A binder for this site has to solve two chemical problems at once. The target, an Asp23/Gls24 family envelope stress response protein from unclassified Lachnospiraceae, presents a mostly helical surface on which greasy side chains lie beside charged and polar ones. Covering the first kind risks burying the second without hydrogen-bond partners.

Target sequence: MDYEKNINCERHVKIANDVVGKIAAIAALEVEGVSAMGNNITTEIMGKVGMKNLMKNVKVEILSGKVNVELAITVDYGMNIPGLSQNVQTRVKQAIENMTSLEVGDVNVRIAGINLVKED

Starting nanobody: QVQLQESGGGLVQPGGSLRLSCAASGRISSSYTSSWFRQAPGKEREFVAVAFSRTGYTFYADSVQGRFTVSRDDAKNTVYLQMNSLKPEDTAVYYCAITELRPGYGIYDYWGQGTQVTVSS

In silico complex, binder last:
């Protein structure tokens, strides 16, 4: 294969990882019971500010042709954490595969905090 | 159950515009994602656009970025795809999809039956 084709493939993959990370963060925040990315609720969900902060809590890695994602989230008080985590995993996988045509391997969800003030 | 009906497709000249509508009937939770996909003859269905309800973020396929805009009208329970600067390669059946996240019940996908868009001189 041509040397320049390999360079172009690597650049394309890097761009896809950035898009995949954004999709993952936003999809996780769409799941009821997820208050924030990370262990801190300072990021407004409705604001455009804070995408960089959301991305700090998402890791994307391509291994063996599959996308693997790690997410750190804060959840609402009183949530069924195993069930919520499964919903996050399912939603993130579905969103990435539908929007990027990439195959998702693992979606690992870490509970970084619990939001004790949940009324909205 | 939610039922989706697309409308607004048709024949249009290159460079023209169309607005697709996707009317949802039935009850939708406040937390849902609206998406558009398309399928040309002999090809796999491909992603076009998505709008997330909680964050307000939108994403578009590279092939339509800057030409298509997704929006929604909650009062009419309707999702729109504004398609500008249409090209022959945009010819496809366009599908509306809604992903509803229900607490305790998981994630549900609803699909419309599709509307044909043909871009030809």
């Amino acid at each position: 294969m041509d040397y320049e084709k390999n360079i172009n493939c690597e650049r394309h993959v890097k761009i896809a990882n950035d898009v995949v990370g954004k999709i993952a963060a936003i999809a996780a925040l769409e799941v009821e019971g997820v208050s924030a990315m990370g262990n801190n609720i300072t990021t407004e969900i409705m604001g455009k500010v804070g995408m960089k902060n959301l991305m700090k809590n998402v890791k994307v890695e391509i291994l063996s042709g599959k996308v693997n994602v790690e997410l750190a989230i804060t959840v609402d008080y009183g949530m069924n954490i195993p069930g919520l985590s499964q919903n996050v995993q399912t939603r993130v996988k579905q969103a990435i595969e539908n929007m990027t045509s990439l195959e998702v391997g693992d979606v690992n969800v870490r509970i970084a905090g619990i939001n004790l003030v949940k009324e909205d | 159950q939610v039922q989706l009906q697309e409308s607004g497709g048709g024949l249009v000249q290159p460079g023209g515009s169309l607005r697709l509508s996707c009317a949802a009937s039935g009850r939708i939770s406040s937390s849902y994602t609206s998406s558009w996909f398309r399928q040309a003859p002999g090809k796999e269905r491909e992603f076009v656009a998505v709008a997330f309800s909680r964050t307000g973020y939108t994403f578009y396929a590279d092939s339509v970025q800057g030409r298509f805009t997704v929006s929604r009208d909650d009062a009419k329970n309707t999702v729109y795809l504004q398609m500008n600067s249409l090209k022959p390669e945009d010819t496809a059946v366009y599908y509306c999809a809604i992903t509803e996240l229900r607490p305790g019940y998981g994630i549900y996908d609803y699909w419309g039956q599709g509307t044909q868009v043909t871009v030809s001189s």

Numbering runs sequentially along each chain and follows no antibody scheme. All structures and binding effects here are computed predictions, and none is a laboratory measurement.

At the start, the binder's CDR2 loop lies against the target's Ile26, Leu29 and Glu30, CDR3 reaches Arg91 and Gln94, and framework residues cover Asn98 and Met99. Each variant is compared with the parent sequence, the best design up to that point.

## Positions 53 and 59

What happens when S53F and F59I are combined in CDR2?

Result: The calculation disfavors the pair. Binder Ser53 hydrogen-bonds to target Glu30, while Phe59 rests on target Lys22, Ile23 and Ile26. The variant has no reliable pose, and either replacement could be responsible.

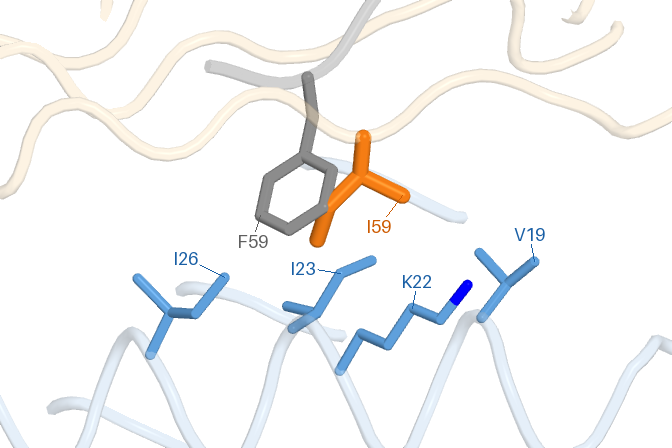
F59I near target Lys22, Ile23 and Ile26, with the old side chain gray, the new one orange and target residues blue. Only one of the repeated predictions is pictured each time, with dashes for its possible hydrogen bonds; only those that persist from model to model count as bonds in the text.

## Positions 32 and 109

How does Y32W in CDR1 fare alongside D109G in CDR3?

Result: This variant is disfavored. Binder Tyr32 only grazes target Glu30, whereas Asp109 makes a hydrogen bond to target Gln94 that a glycine has no side chain to supply. With the binding mode uncertain, the two effects cannot be separated.

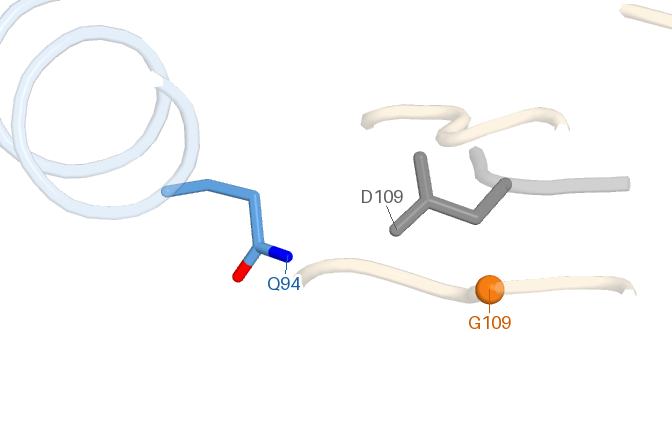
D109G beside target Gln94.

## Position 55

Does T55V, swapping a CDR2 hydroxyl for a methyl, help?

Result: The calculation disfavors it. Valine keeps threonine's contact with target Leu29 and backbone bond to Glu30, but loses Ile26. Binder Ser31 also loses its bond to the Glu30 backbone, suggesting a small shift in fit.

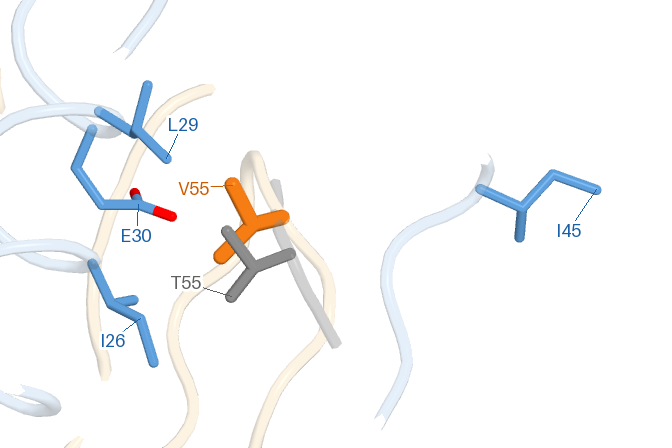
T55V among target Ile26, Leu29, Glu30 and Ile45.

## Positions 32 and 52

What do Y32G and the CDR2 replacement F52H do together?

Result: They are strongly disfavored. Binder Phe52 spans target Ile26, Glu30 and Met99, a largely greasy surface that may suit histidine poorly. Glycine could also loosen CDR1, and no dependable pose emerges to settle the matter.

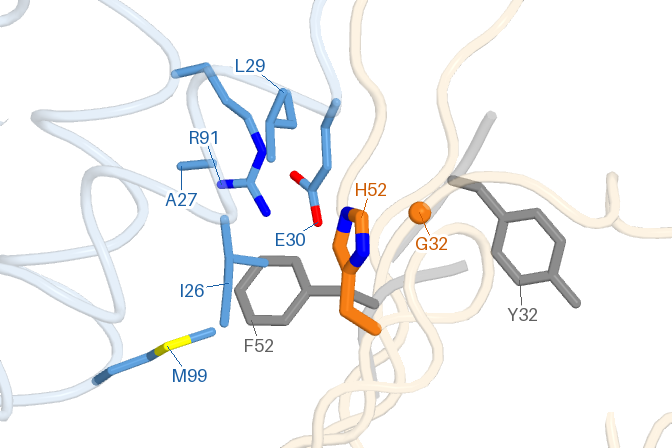
F52H and Y32G with target Ile26, Glu30, Arg91 and Met99.

## Position 99

What follows from T99S, which removes one methyl from CDR3?

Result: The calculation strongly favors it, and it joins the parent sequence. Threonine hydrogen-bonds to and leans on target Gln94. Serine keeps the bond and adds side-chain and backbone bonds to target Arg91. Binder Ser31 gains a backbone bond to Arg91, while Thr33 and Asp109 lose their bonds to Arg91 and Gln94, respectively. The smaller residue probably lets this polar network settle more comfortably.

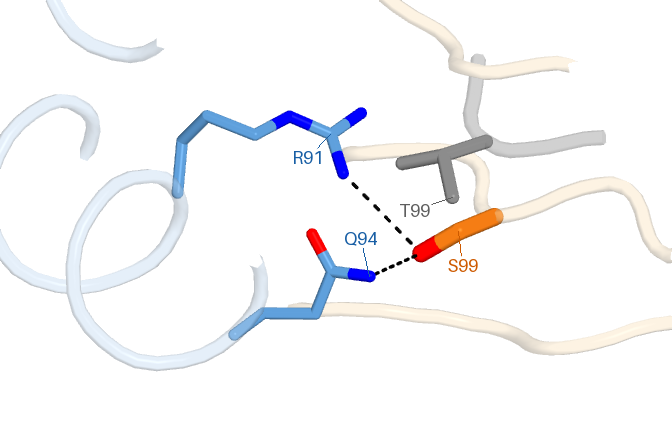
T99S beside target Arg91 and Gln94.

## Position 101

How does CDR3 respond to L101P?

Result: Proline is disfavored. Leucine lies against target Asn87, Thr90 and Arg91, but proline merely brushes Arg91. Binder Ser99 loses both Arg91 bonds, which the restored Thr33 and Asp109 bonds apparently cannot offset.

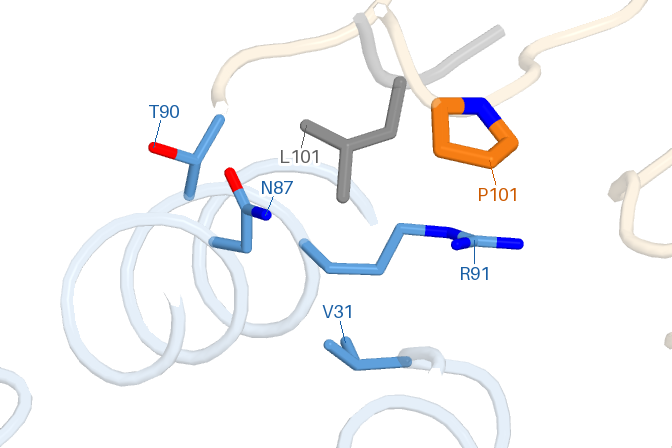
L101P near target Val31, Asn87, Thr90 and Arg91.

## Position 104

Does G104K, adding a charge to CDR3, matter?

Result: The calculation is essentially indifferent, and the parent sequence keeps glycine. Both residues scarcely reach target Asn87, so the lysine probably sits in solvent.

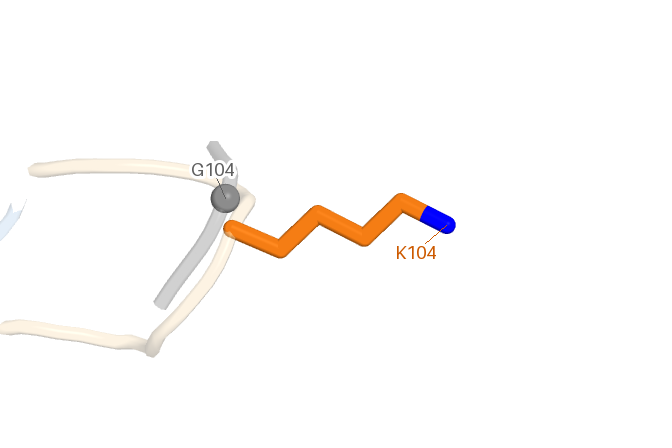
G104K, with no target residue close enough to be drawn.

## Positions 33 and 52

What about T33Q in CDR1 with F52N?

Result: The combination is heavily disfavored. Binder Thr33 now only skims target Arg91 and Gln94, while Phe52 covers Ile26, Ala27, Glu30 and Met99. Small, polar asparagine is an unlikely stand-in for that ring, though the variant cannot be placed reliably and glutamine may contribute.

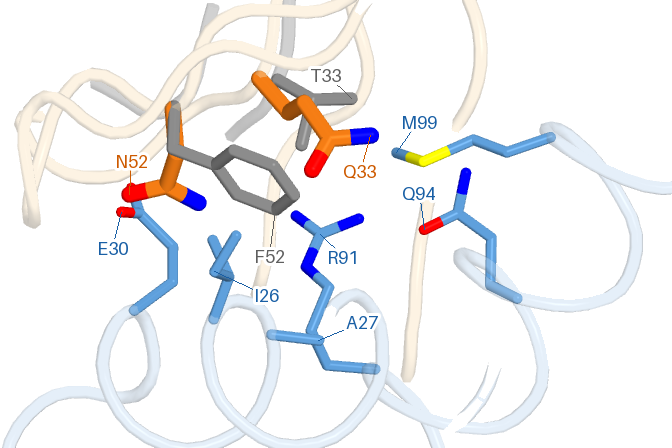
F52N and T33Q laid onto the parent's pose, near target Ile26, Glu30, Arg91 and Gln94.

## Position 106

What does G106Y do to CDR3?

Result: The calculation strongly disfavors it. Glycine just reaches target Thr90, and tyrosine finds no lasting contact. Binder Tyr105 picks up target Gly83 and Asn87, but Ser99 loses a bond to Arg91 and Leu101 slips off it. The loop may need glycine to hold its shape.

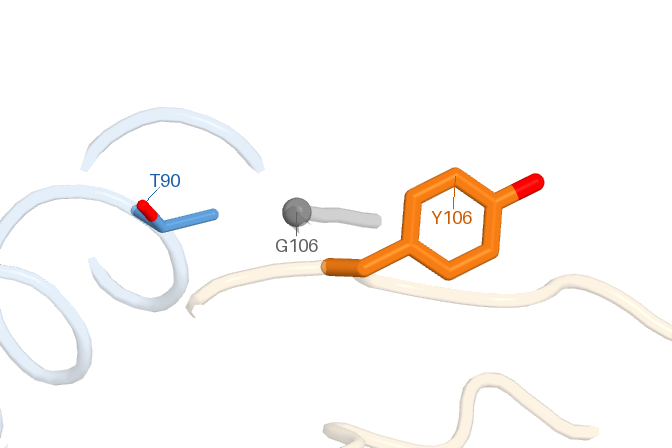
G106Y beside target Thr90.

## Positions 54 and 103

How do R54T in CDR2 and P103F in CDR3 fare?

Result: Together they are strongly disfavored. Binder Arg54 hydrogen-bonds to target Glu30 and lies against both Glu30 and Glu32, whereas Pro103 hardly meets Asn87. Lost charge pairing or an altered CDR3 shape could explain this, as the variant's pose is unresolved.

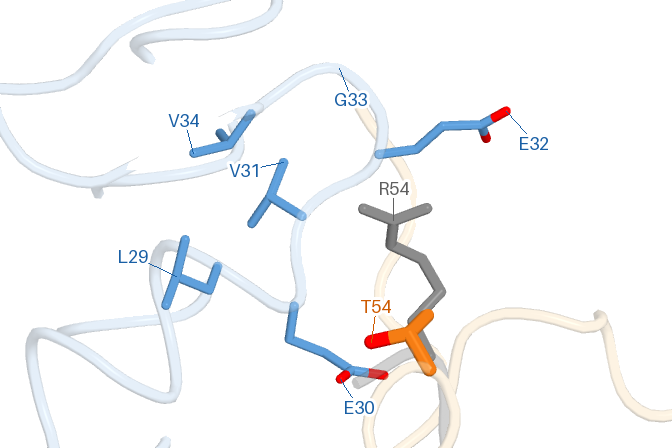
R54T laid onto the parent's pose, near target Glu30, Val31 and Glu32.

## Position 55 with Ser99

What does T55V do now that the binder carries Ser99?

Result: Here the calculation favors it, and it is carried forward. In this parent, threonine hydrogen-bonds to target Glu30 and touches Leu29. Valine gives up the side-chain bond, keeps the backbone bond and nestles against Ile26, Leu29 and Glu30. Binder Ser31 loses its Arg91 bond, and Phe52 leaves Met99. The replacement that earlier lost Ile26 now gains it, suggesting that Ser99 changes how CDR2 sits.

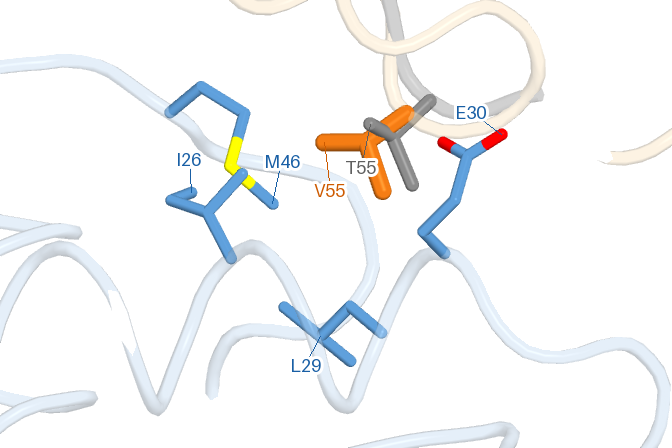
T55V among target Ile26, Leu29, Glu30 and Met46.

## Position 54

What is the effect of R54Y alone?

Result: Tyrosine is strongly disfavored and yields no trustworthy pose. Arginine's long, positive side chain lies against target Glu30 and Glu32, and a neutral ring probably cannot complement that acidic pair.

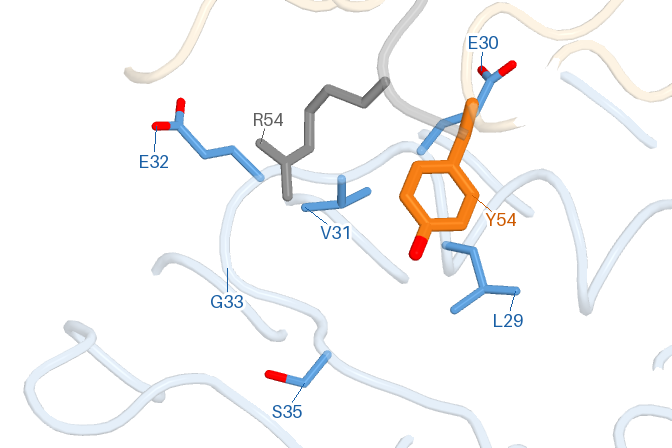
R54Y near target Leu29, Glu30 and Glu32.

## An isomer at 101

Does L101I, which only moves a branch point, make a difference?

Result: The calculation disfavors it by a wide margin. Leucine fits against target Val31, Asn87 and Arg91, while the isoleucine variant has no clear binding mode. Shape seems to matter beyond greasiness, though the contacts do not explain so large an effect.

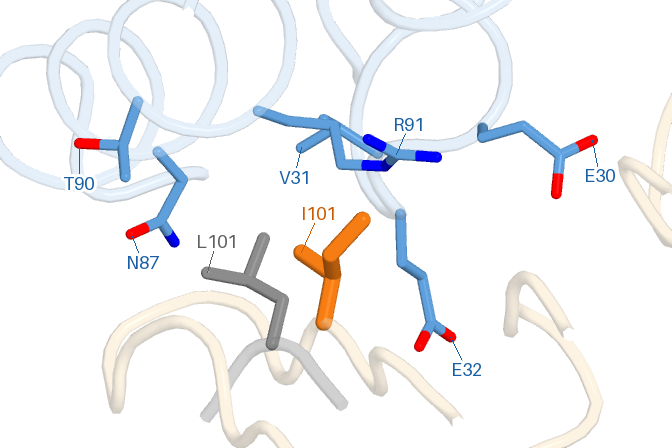
L101I near target Val31, Asn87 and Arg91.

## Positions 53 and 109

What happens with S53H and D109E together?

Result: The pair is favored, and both enter the parent sequence. Histidine keeps serine's backbone bond to target Glu30 but drops the side-chain bond, and binder Ser31 loses its Glu30 bond too. Asp109 barely reaches target Gln94, whereas the longer glutamate hydrogen-bonds to Asn98. That reach may help, but neither replacement is tested alone.

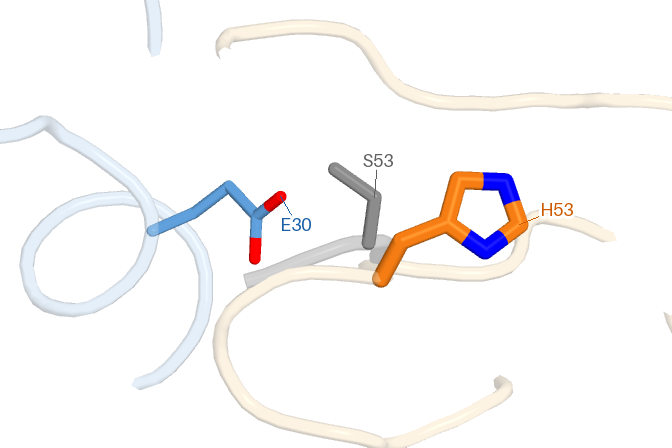
S53H beside target Glu30.

## Position 52

How does F52L, from aromatic to aliphatic, fare?

Result: Leucine is strongly disfavored by the calculation. It retains target Ile26 and Glu30 but loses phenylalanine's contacts with Ala27 and Ala95. Binder Val55 leaves Ile26, and Ser99 loses its backbone bond to Arg91, although Thr33 regains a bond there. The broad ring appears to brace the wider interface.

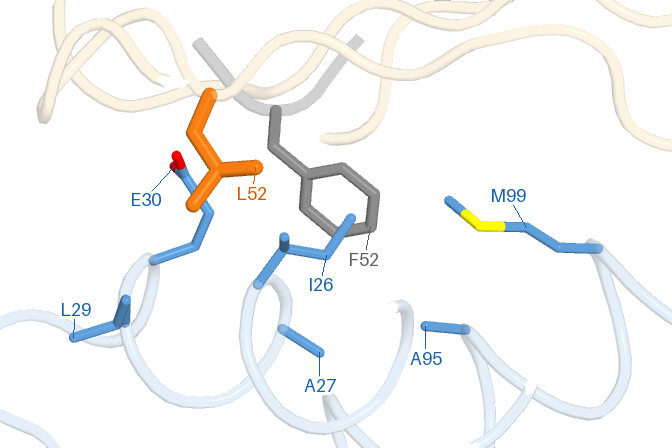
F52L among target Ile26, Ala27, Glu30 and Ala95.

## Positions 52 and 103

What comes of F52R with P103Q?

Result: The calculation strongly disfavors this variant and cannot place it with confidence. Arginine would bring charge to the ring's mostly nonpolar seat on target Ile26, Ala27 and Ala95. Binder Pro103 only grazes Asn87, but its loss could reshape CDR3.

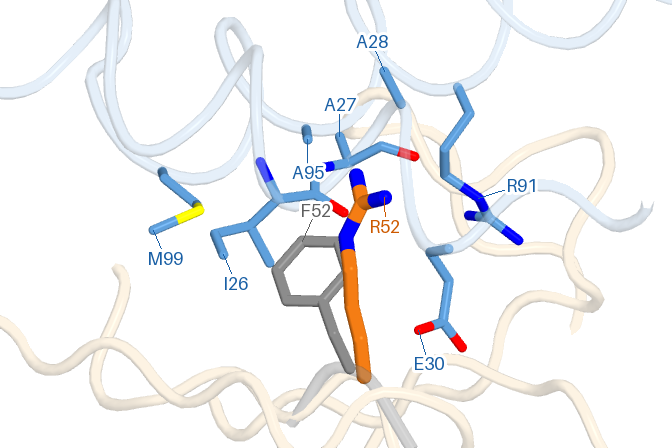
F52R laid onto the parent's pose, near target Ile26, Ala27, Glu30 and Ala95.

## Position 101 in the current parent

How does L101P behave in this background?

Result: It is again disfavored. Leucine's contacts with target Val31, Asn87 and Arg91 shrink to a light touch on Arg91. Binder Tyr105 gains target Gln86, but Ser99 once more loses both Arg91 bonds.

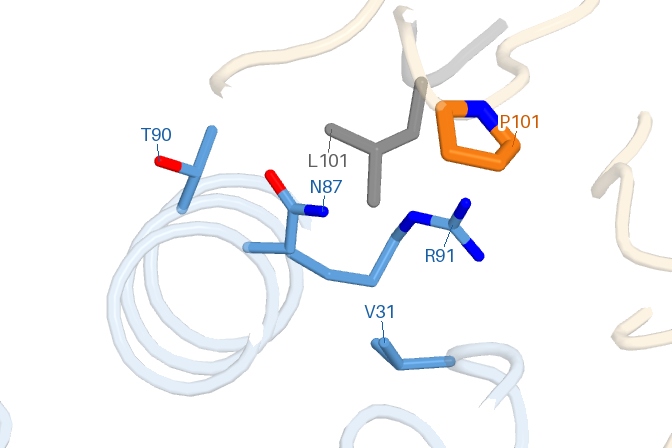
L101P near target Val31, Asn87, Thr90 and Arg91.

## What the target wants

The best design carries S53H, T55V, T99S and D109E. The calculation strongly favors it over the start and models its interface with confidence.

Final nanobody: QVQLQESGGGLVQPGGSLRLSCAASGRISSSYTSSWFRQAPGKEREFVAVAFHRVGYTFYADSVQGRFTVSRDDAKNTVYLQMNSLKPEDTAVYYCAISELRPGYGIYEYWGQGTQVTVSS

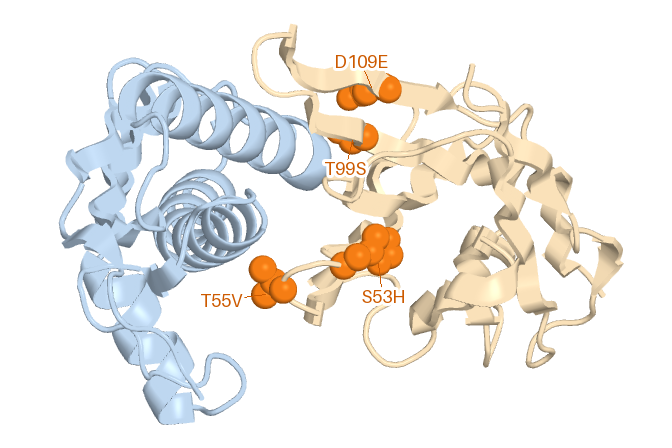
The final complex, with the target pale blue, the binder pale orange and changed side chains as orange spheres.

On the greasy part of the site, the predictions favor a broad nonpolar ring at binder position 52, covering target Ile26, Ala27 and Ala95, with valine at 55 once Ser99 is present. Binder Tyr57 and Phe59 extend this cover, and framework Phe47 and Val50 meet target Met99, though none of these four is tested alone.

On the polar part, they favor binder Arg54 beside target Glu30 and Glu32, with the backbone of positions 53 to 55 bonding to Glu30. Target Arg91 is best served by a small serine at binder position 99 and leucine at 101. His53 and Glu109, the latter reaching target Asn98, are supported only as a pair.

The predictions argue against shrinking the ring at 52, trading Arg54 for a neutral ring, reshaping Leu101 or adding bulk at Gly106. They also suggest judging each replacement in its current background, since a change in one loop can reverse the outcome in another.